# Notebook: Antibody Substitutions Against an MmgE/PrpD Family Protein

The target is an MmgE/PrpD family protein from Pseudomonadaceae; the binder is an antibody Fv, with each chain numbered sequentially from its first residue.

Target sequence: MQFDPNTAIVKAVELTTAHLTKPDMQLLQSLADQYAASSVPPTVMAHLYGAVIAIGALTVEAIKAAGCSSQLGAILDGCLRDGEVMYLAFDSTGPFVEGLEEFDW

Starting heavy and light chains: VH: EVKLLESGGGLVKPGGSLKLSCTASGIDDGNLYESWVRQIPEKRLEWVASIIVGTSTYYPDSVAGRFTISRDNVRNILYLQMSSLRSEDTALYYCARIEYHNYWGQGTLVTVSS VL: DIVMTQAAFSNPVTLGTSASISCRSTKSIPNRPFFSDLYWYLQKPGQSPQLLIYQDSYRASGVPNRFSSSGSGTDFTLRISRVEAEDVGVYYCAQFSESHLTFGGGTKLEIK

Every structure and every effect on binding described here was computed by a structure prediction model; none was measured in a laboratory.

Round 1. The first round combined three substitutions: Y to F at heavy-chain position 33 (CDR-H1), and R to N at position 32 and F to H at position 34 of the light chain (both CDR-L1). The set was predicted to bind better than the starting design and became the incumbent. Heavy-chain Y33 had hydrogen-bonded to target Y35 and to the backbone of target L58, while resting against L58 and A62. F33 gave up both hydrogen bonds but kept the two nonpolar contacts. Light-chain R32 had touched target E84 and M86; N32 kept only M86. Light-chain H34 moved from target A54 to M86. Nearby, light-chain D37 gained a hydrogen bond to the backbone of A57. One possible reason for the gain is that phenylalanine suits the nonpolar L58 and A62 without a hydroxyl to accommodate, but the three changes were not separated.

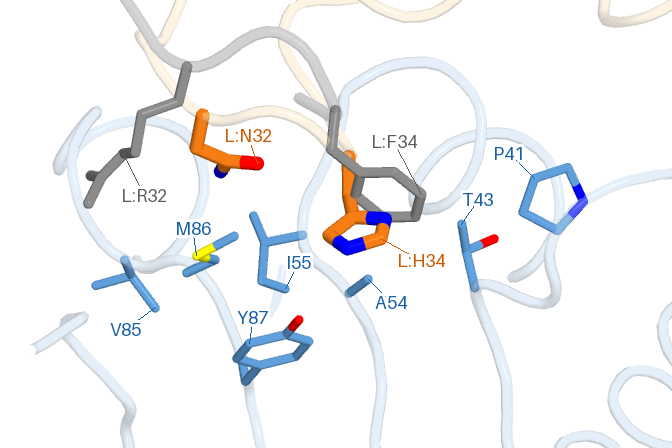
Light-chain R32N and F34H near target A54, V85 and M86, with the old side chains in gray, the new ones in orange and the target's residues in blue. These views use one predicted model apiece and draw its polar contacts as dashes; some don't hold up in repeat predictions, and the text doesn't count them.

Round 2. Next came S to A at heavy-chain position 56 (CDR-H2), with S to G at position 99 and L to W at position 101 of the light chain (both CDR-L3). A large predicted gain followed, and all three were carried forward. Heavy-chain A56 stayed against target A65, as S56 had. Light-chain S99 had hydrogen-bonded to target E61, whereas G99 only grazed it. W101 added a marginal contact with L58, where L101 had made no lasting one. Heavy-chain H101 also gained a hydrogen bond to the backbone of target S39. A small nonpolar side chain beside A65 is a sensible match, but the contacts do not account for so large a gain, and its source among the three is unknown.

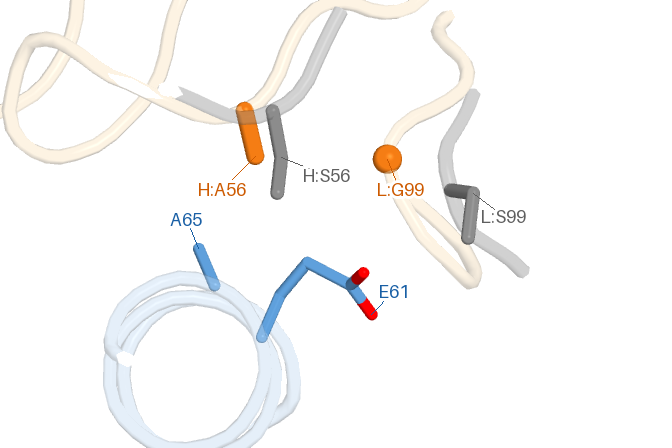
Heavy-chain S56A and light-chain S99G beside target A65 and E61.

Round 3. Two substitutions were tried on the incumbent: Y to W at heavy-chain position 58 (CDR-H2) and D to Q at light-chain position 37 (CDR-L1). The pair was predicted to bind far worse, so the incumbent stood. Y58 had both hydrogen-bonded to target E61 and lain against it; W58 scarcely met it. Light-chain Q37 still touched A57. Around it, light-chain N32 lost its hydrogen bond to the backbone of target V85, and F35 shifted away from A54 and M86. The likeliest reason is the lost hydrogen bond to E61, since tryptophan has no hydroxyl to replace tyrosine's, though Q37 may have contributed.

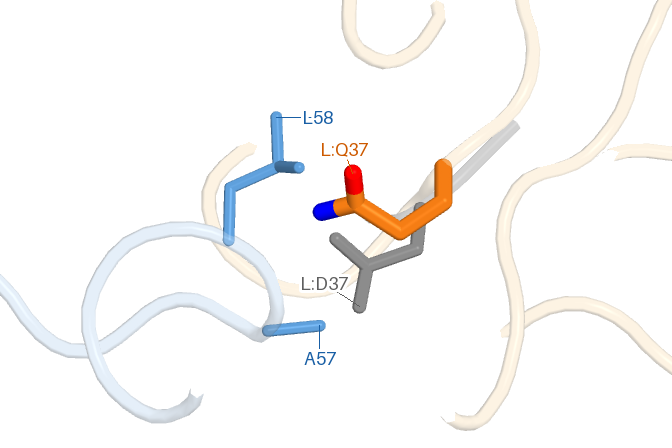
Light-chain D37Q next to target A57 and L58.

Round 4. This round altered CDR-L1 of the light chain twice, with N to K at position 31 and F to Y at position 35. Binding was predicted to improve, and both entered the incumbent. N31 had only brushed target G83. K31 formed a salt bridge with E84 and a hydrogen bond to the backbone of G83. F35 had been in contact with A54, I55 and M86, while Y35 made only slight contact with I55 and G56. Light-chain P30 and P33 gained contacts with A57 and E84. The new attraction between lysine's positive charge and glutamate's negative one probably helped; whether Y35 helped or was merely tolerated cannot be told from the pair.

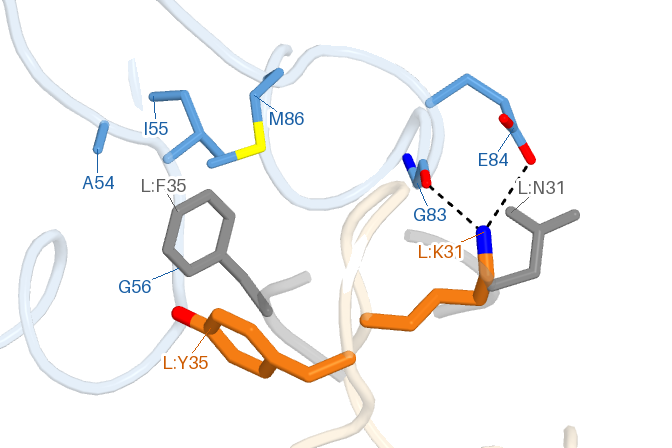
Light-chain N31K and F35Y around target G83, E84, I55 and G56.

Round 5. Light-chain CDR-L1 was changed again, with Y to Q at position 35 and D to V at position 37. Together they were predicted to impair binding, and neither was kept. Q35 actually gained contacts, touching target I55, L80 and G83 and hydrogen-bonding to the backbones of C79 and V85. V37, however, lost D37's hydrogen bond to the backbone of A57, and light-chain K31 lost both its salt bridge with E84 and its bond to the backbone of G83. The new contacts apparently did not repay those losses; valine's side chain cannot hydrogen-bond at all.

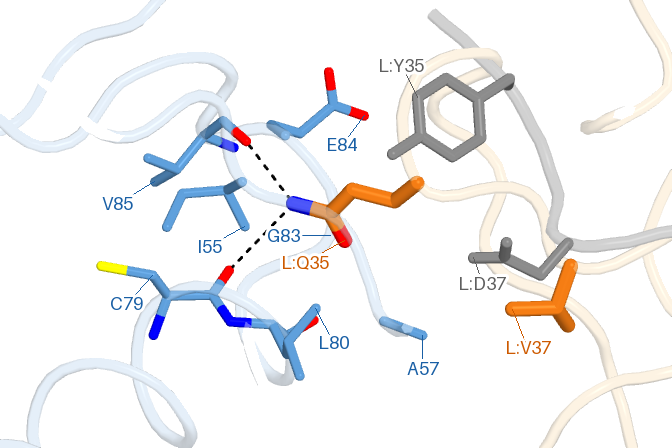
Light-chain Y35Q and D37V near target A57, L80, G83 and E84, with the old binder laid onto the new pose.

Round 6. Three loops were changed at once: T to R at heavy-chain position 55 (CDR-H2), Y to V at heavy-chain position 100 (CDR-H3), and F to Y at light-chain position 96 (CDR-L3). The combination was predicted to bind far worse and was dropped. T55's hydrogen bond to the backbone of target A65 was replaced by one from R55 to the backbone of A66. Y100 had covered V40, P41 and L58; V100 reached only V40. Light-chain Y96 kept L58 and E61 but lost A57. The whole binder also shifted, costing heavy-chain H101 its side-chain bond to S39. Valine's smaller surface may explain part of the loss, but the shift prevents a clean assignment.

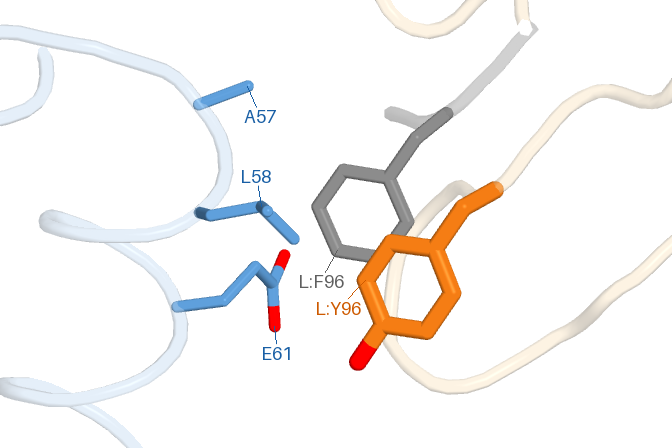
Light-chain F96Y facing target A57, L58 and E61.

Round 7. Two heavy-chain substitutions were paired: V to E at position 53 (CDR-H2) and H to N at position 101 (CDR-H3). A large predicted loss resulted, leaving the incumbent unchanged. V53 had nestled against target A62, A65 and A66. E53 touched L31 and A65 and hydrogen-bonded to Q34. H101 had contacted S39 and hydrogen-bonded to both its side chain and its backbone; N101 made no lasting contact. Two features could matter here, a charge placed among alanines and the loss of the S39 anchor, and the pair does not divide the blame.

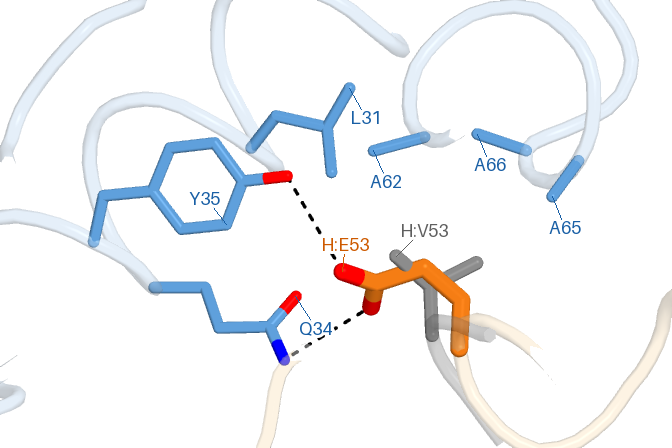
Heavy-chain V53E among target Q34, A62, A65 and A66.

Round 8. Heavy-chain position 33 went from F back to Y, alongside Y to K at heavy-chain position 58. The pair was predicted to bind worse, and the incumbent kept F33 and Y58. Y33 regained hydrogen bonds to target Y35 and the backbone of L58 while still touching L58 and A62. K58 exchanged Y58's hydrogen bond and packing for a salt bridge with E61. Since contacts at 33 increased, the loss may lie at 58, where lysine lacks tyrosine's aromatic surface; that remains an inference from a paired test.

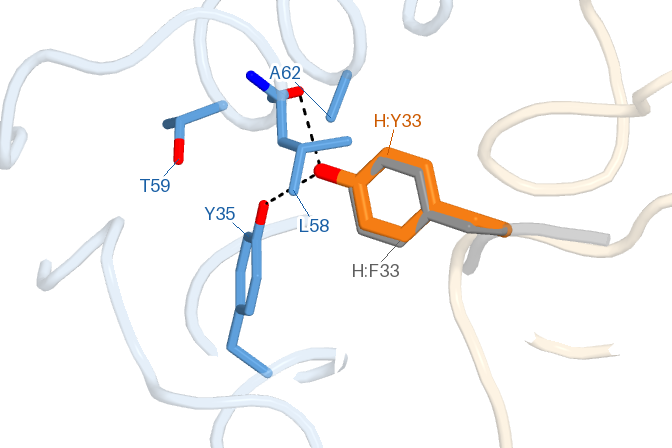
Heavy-chain F33Y by target Y35, L58 and A62.

Round 9. The substitutions were A to W at heavy-chain position 56, H to Y at light-chain position 34, and F to L at light-chain position 96. They were predicted to bind far worse and were not retained. The model gave no reliable placement for this variant, so its new contacts cannot be described. In the incumbent, A56 sat against target A65, H34 against M86, and F96 against A57, L58 and E61. Tryptophan's much greater bulk beside A65 is one plausible problem, but any of the three could be responsible.

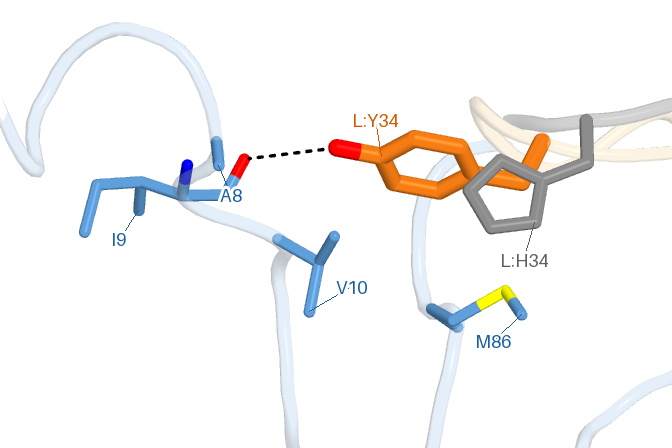
Light-chain H34Y in the region of target V10 and M86.

Round 10. D to Y at heavy-chain position 29 (CDR-H1) was joined by G to N at light-chain position 99. Binding was predicted to be far worse, and both were set aside. D29 had rested against target S38; Y29 made no steady contact. N99 skimmed E61 much as G99 had. Heavy-chain Y100 also lost P41, and H101 lost both hydrogen bonds to S39, although heavy-chain E99 gained one to Y35. The larger tyrosine may have fitted poorly near S38, with H101's losses adding to the damage.

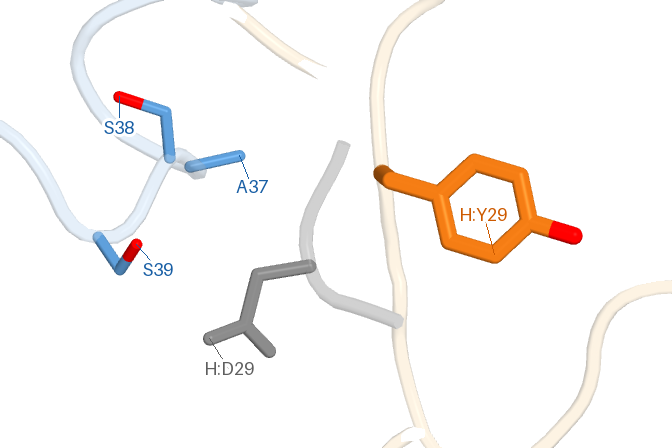
Heavy-chain D29Y near target S38 and S39.

Round 11. Three light-chain substitutions were made: K to P at position 31, P to R at position 33, and G to T at position 99. The predicted loss was large, and the incumbent was unchanged. P31 could not reproduce K31's salt bridge with E84 or its hydrogen bond to the backbone of G83. R33 retained E84 but left V85 and M86, which P33 had also touched. T99 stayed at the fringe of E61. The missing lysine charge is a reasonable explanation, though not an isolated one.

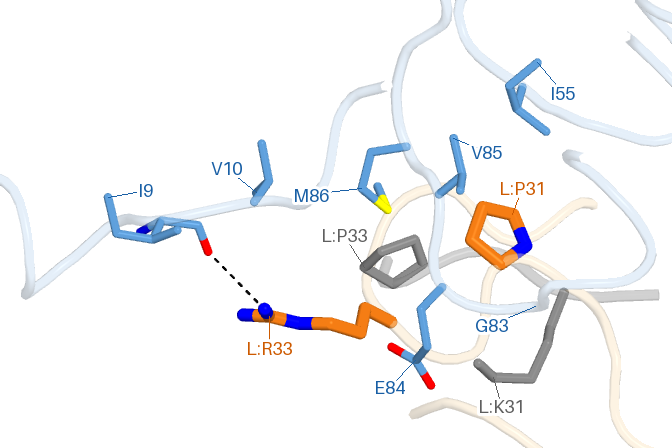
Light-chain K31P and P33R around target G83, E84, V85 and M86.

Round 12. This set comprised D to L at heavy-chain position 29, D to Y at light-chain position 37, and G to N at light-chain position 99. It was predicted to bind far worse and was discarded. Again no trustworthy arrangement emerged, so the new side chains' contacts are unknown. The incumbent's D29 had contacted target S38, D37 had hydrogen-bonded to the backbone of A57, and G99 had lightly touched E61. Replacing two acidic residues with larger, uncharged ones may have disturbed the fit, but the contacts cannot settle it.

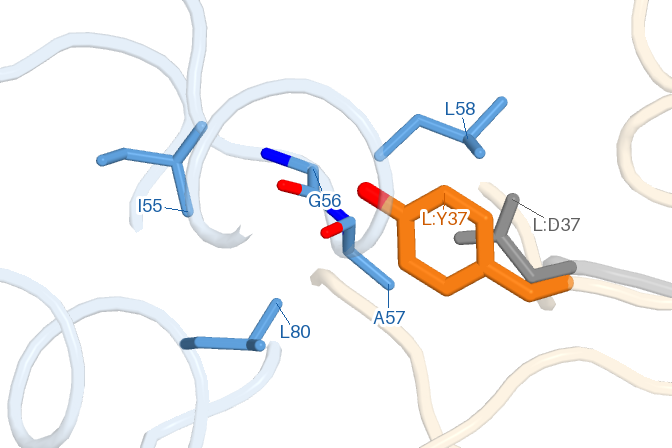
Light-chain D37Y near target A57 and L58, with the variant laid onto the earlier design's pose.

Round 13. Two CDR-L1 positions of the light chain changed: D to E at 37 and Y to H at 39. Despite the modest chemistry of the first, the pair was predicted to bind far worse, and neither was adopted. E37 preserved the hydrogen bond to the backbone of A57 and even added contact with A57 and L58. H39 grazed L58 just as Y39 had. The losses appeared elsewhere: heavy-chain Y100 left P41, and H101 lost its hydrogen bonds to S39. The local contacts do not explain the result; glutamate's extra length might have shifted the fit.

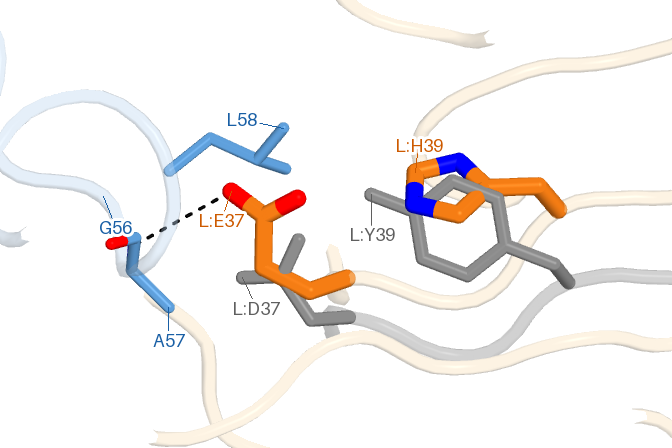
Light-chain D37E and Y39H beside target A57 and L58.

Round 14. F to G at heavy-chain position 33 was tested with Y to F at light-chain position 39. A large loss was predicted, so F33 and Y39 remained. Heavy-chain F33 had filled space against target L58 and A62; G33 made no stable contact. Light-chain F39 met L58 more fully than Y39 had, and light-chain W101 also gained contact there. These additions evidently did not compensate. Glycine has no side chain to cover the nonpolar surface, which probably accounts for much of the loss.

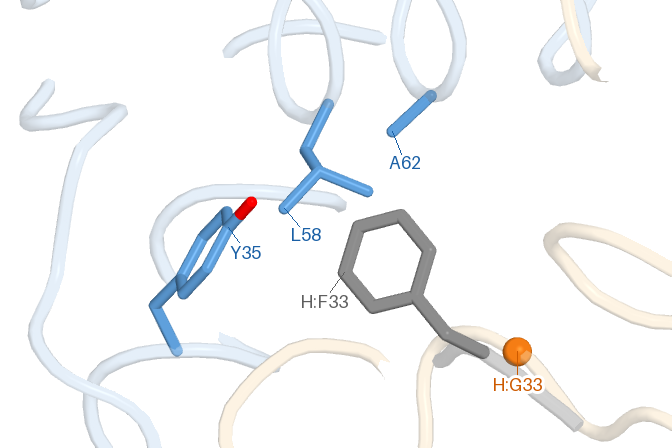
Heavy-chain F33G opposite target L58 and A62.

Round 15. V to A at heavy-chain position 53, Y to L at heavy-chain position 58, and G to R at light-chain position 99 were introduced together. They were predicted to bind worse and were not carried on. A53 lost V53's contacts with target A62, A65 and A66, leaving a faint one with Q34. L58 still touched E61 but could not hydrogen-bond to it. R99 formed a new salt bridge with E61. That extra charge pairing seemingly failed to offset the smaller side chain at 53 and the lost hydrogen bond at 58.

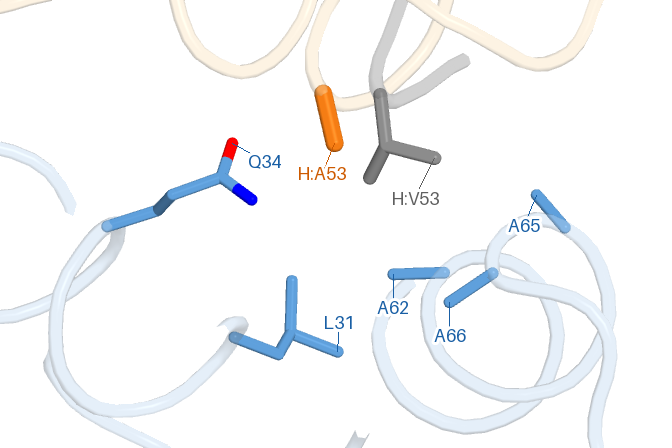
Heavy-chain V53A near target Q34, A62, A65 and A66.

Round 16. The changes were Y to R at heavy-chain position 58, F to Y at light-chain position 96, and G to E at light-chain position 99. The predicted outcome was worse binding, and the incumbent stood. R58 made a salt bridge with target E61 in place of Y58's hydrogen bond and packing. Y96 gained a hydrogen bond to E61 but lost contact with A57. E99 brought a second negative charge close to E61. Repulsion between those like charges is a likely contributor, though the three effects overlap.

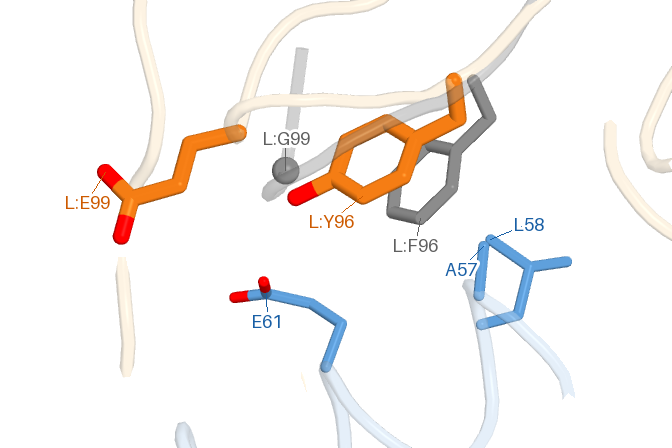
Light-chain F96Y and G99E around target A57, L58 and E61.

Round 17. Three light-chain substitutions were combined: P to I at position 30, Y to Q at position 35, and E to Y at position 98 (CDR-L3). They were predicted to bind far worse and were rejected. I30 lost P30's contact with target A57, meeting L80 and G83 only weakly. Q35 gained contact with I55 and G56, while Y98 stayed at the edge of E61 as E98 had. Light-chain K31 lost its bond to the backbone of G83, and D37 its bond to the backbone of A57. The loss of these polar anchors fits the result, but no single substitution can be blamed.

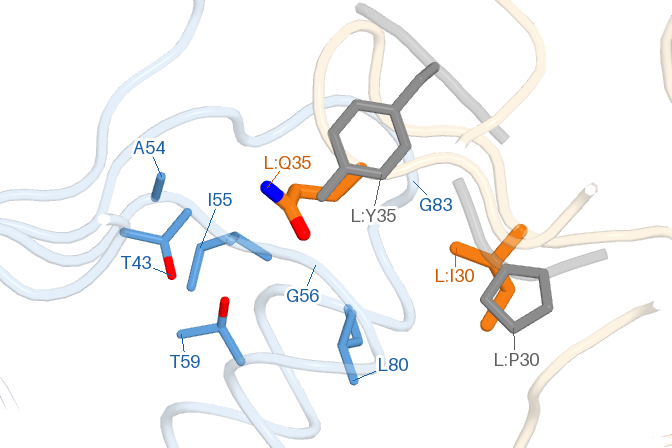
Light-chain P30I and Y35Q near target I55, G56, L80 and G83, with the old binder laid onto the new pose.

The incumbent from round 4 therefore finished as the best design, with a large predicted gain over the start.

Final heavy and light chains: VH: EVKLLESGGGLVKPGGSLKLSCTASGIDDGNLFESWVRQIPEKRLEWVASIIVGTATYYPDSVAGRFTISRDNVRNILYLQMSSLRSEDTALYYCARIEYHNYWGQGTLVTVSS VL: DIVMTQAAFSNPVTLGTSASISCRSTKSIPKNPHYSDLYWYLQKPGQSPQLLIYQDSYRASGVPNRFSSSGSGTDFTLRISRVEAEDVGVYYCAQFSEGHWTFGGGTKLEIK

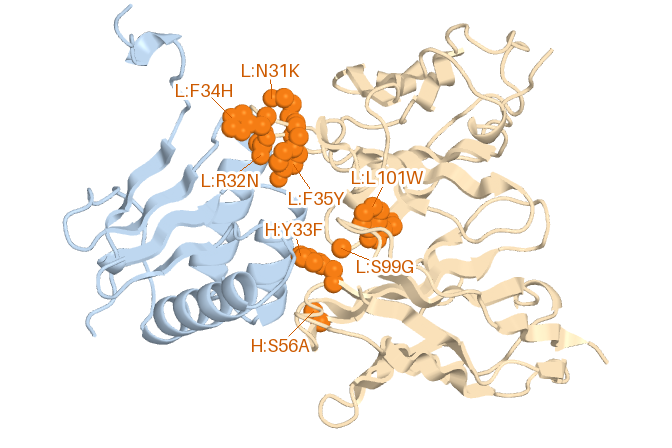
The whole final complex, with the target in pale blue, the binder in pale orange, and the side chains that differ from the start as orange spheres.

What this target wants from a binder, as far as the predictions favor it, is a close nonpolar fit framed by a few polar anchors. On the heavy chain, F33 covers L58 and A62; glycine leaves that surface bare, while tyrosine remains possible but was not favored in its paired test. V53 and the small A56 suit the alanines around A65, where added charge or bulk is a risk. Y58 should both touch and hydrogen-bond to E61: tryptophan, lysine, leucine and arginine all appeared in losing sets. Y100 offers broad contact with V40, P41 and L58, and H101 anchors S39. D29, beside S38, is best left alone.

On the light chain, K31 supplies a positive charge for E84, and D37 holds the backbone of A57, although E37 shows that keeping this bond is not enough. F96 favors an aromatic surface against A57 and L58; tyrosine and leucine fared poorly in mixed sets. G99 is best kept small, particularly avoiding a negative charge near E61. Y35 is acceptable despite its slight contacts, and glutamine there accompanied losses twice. Most of these lessons come from combined substitutions, so they are preferences to test singly, not settled rules.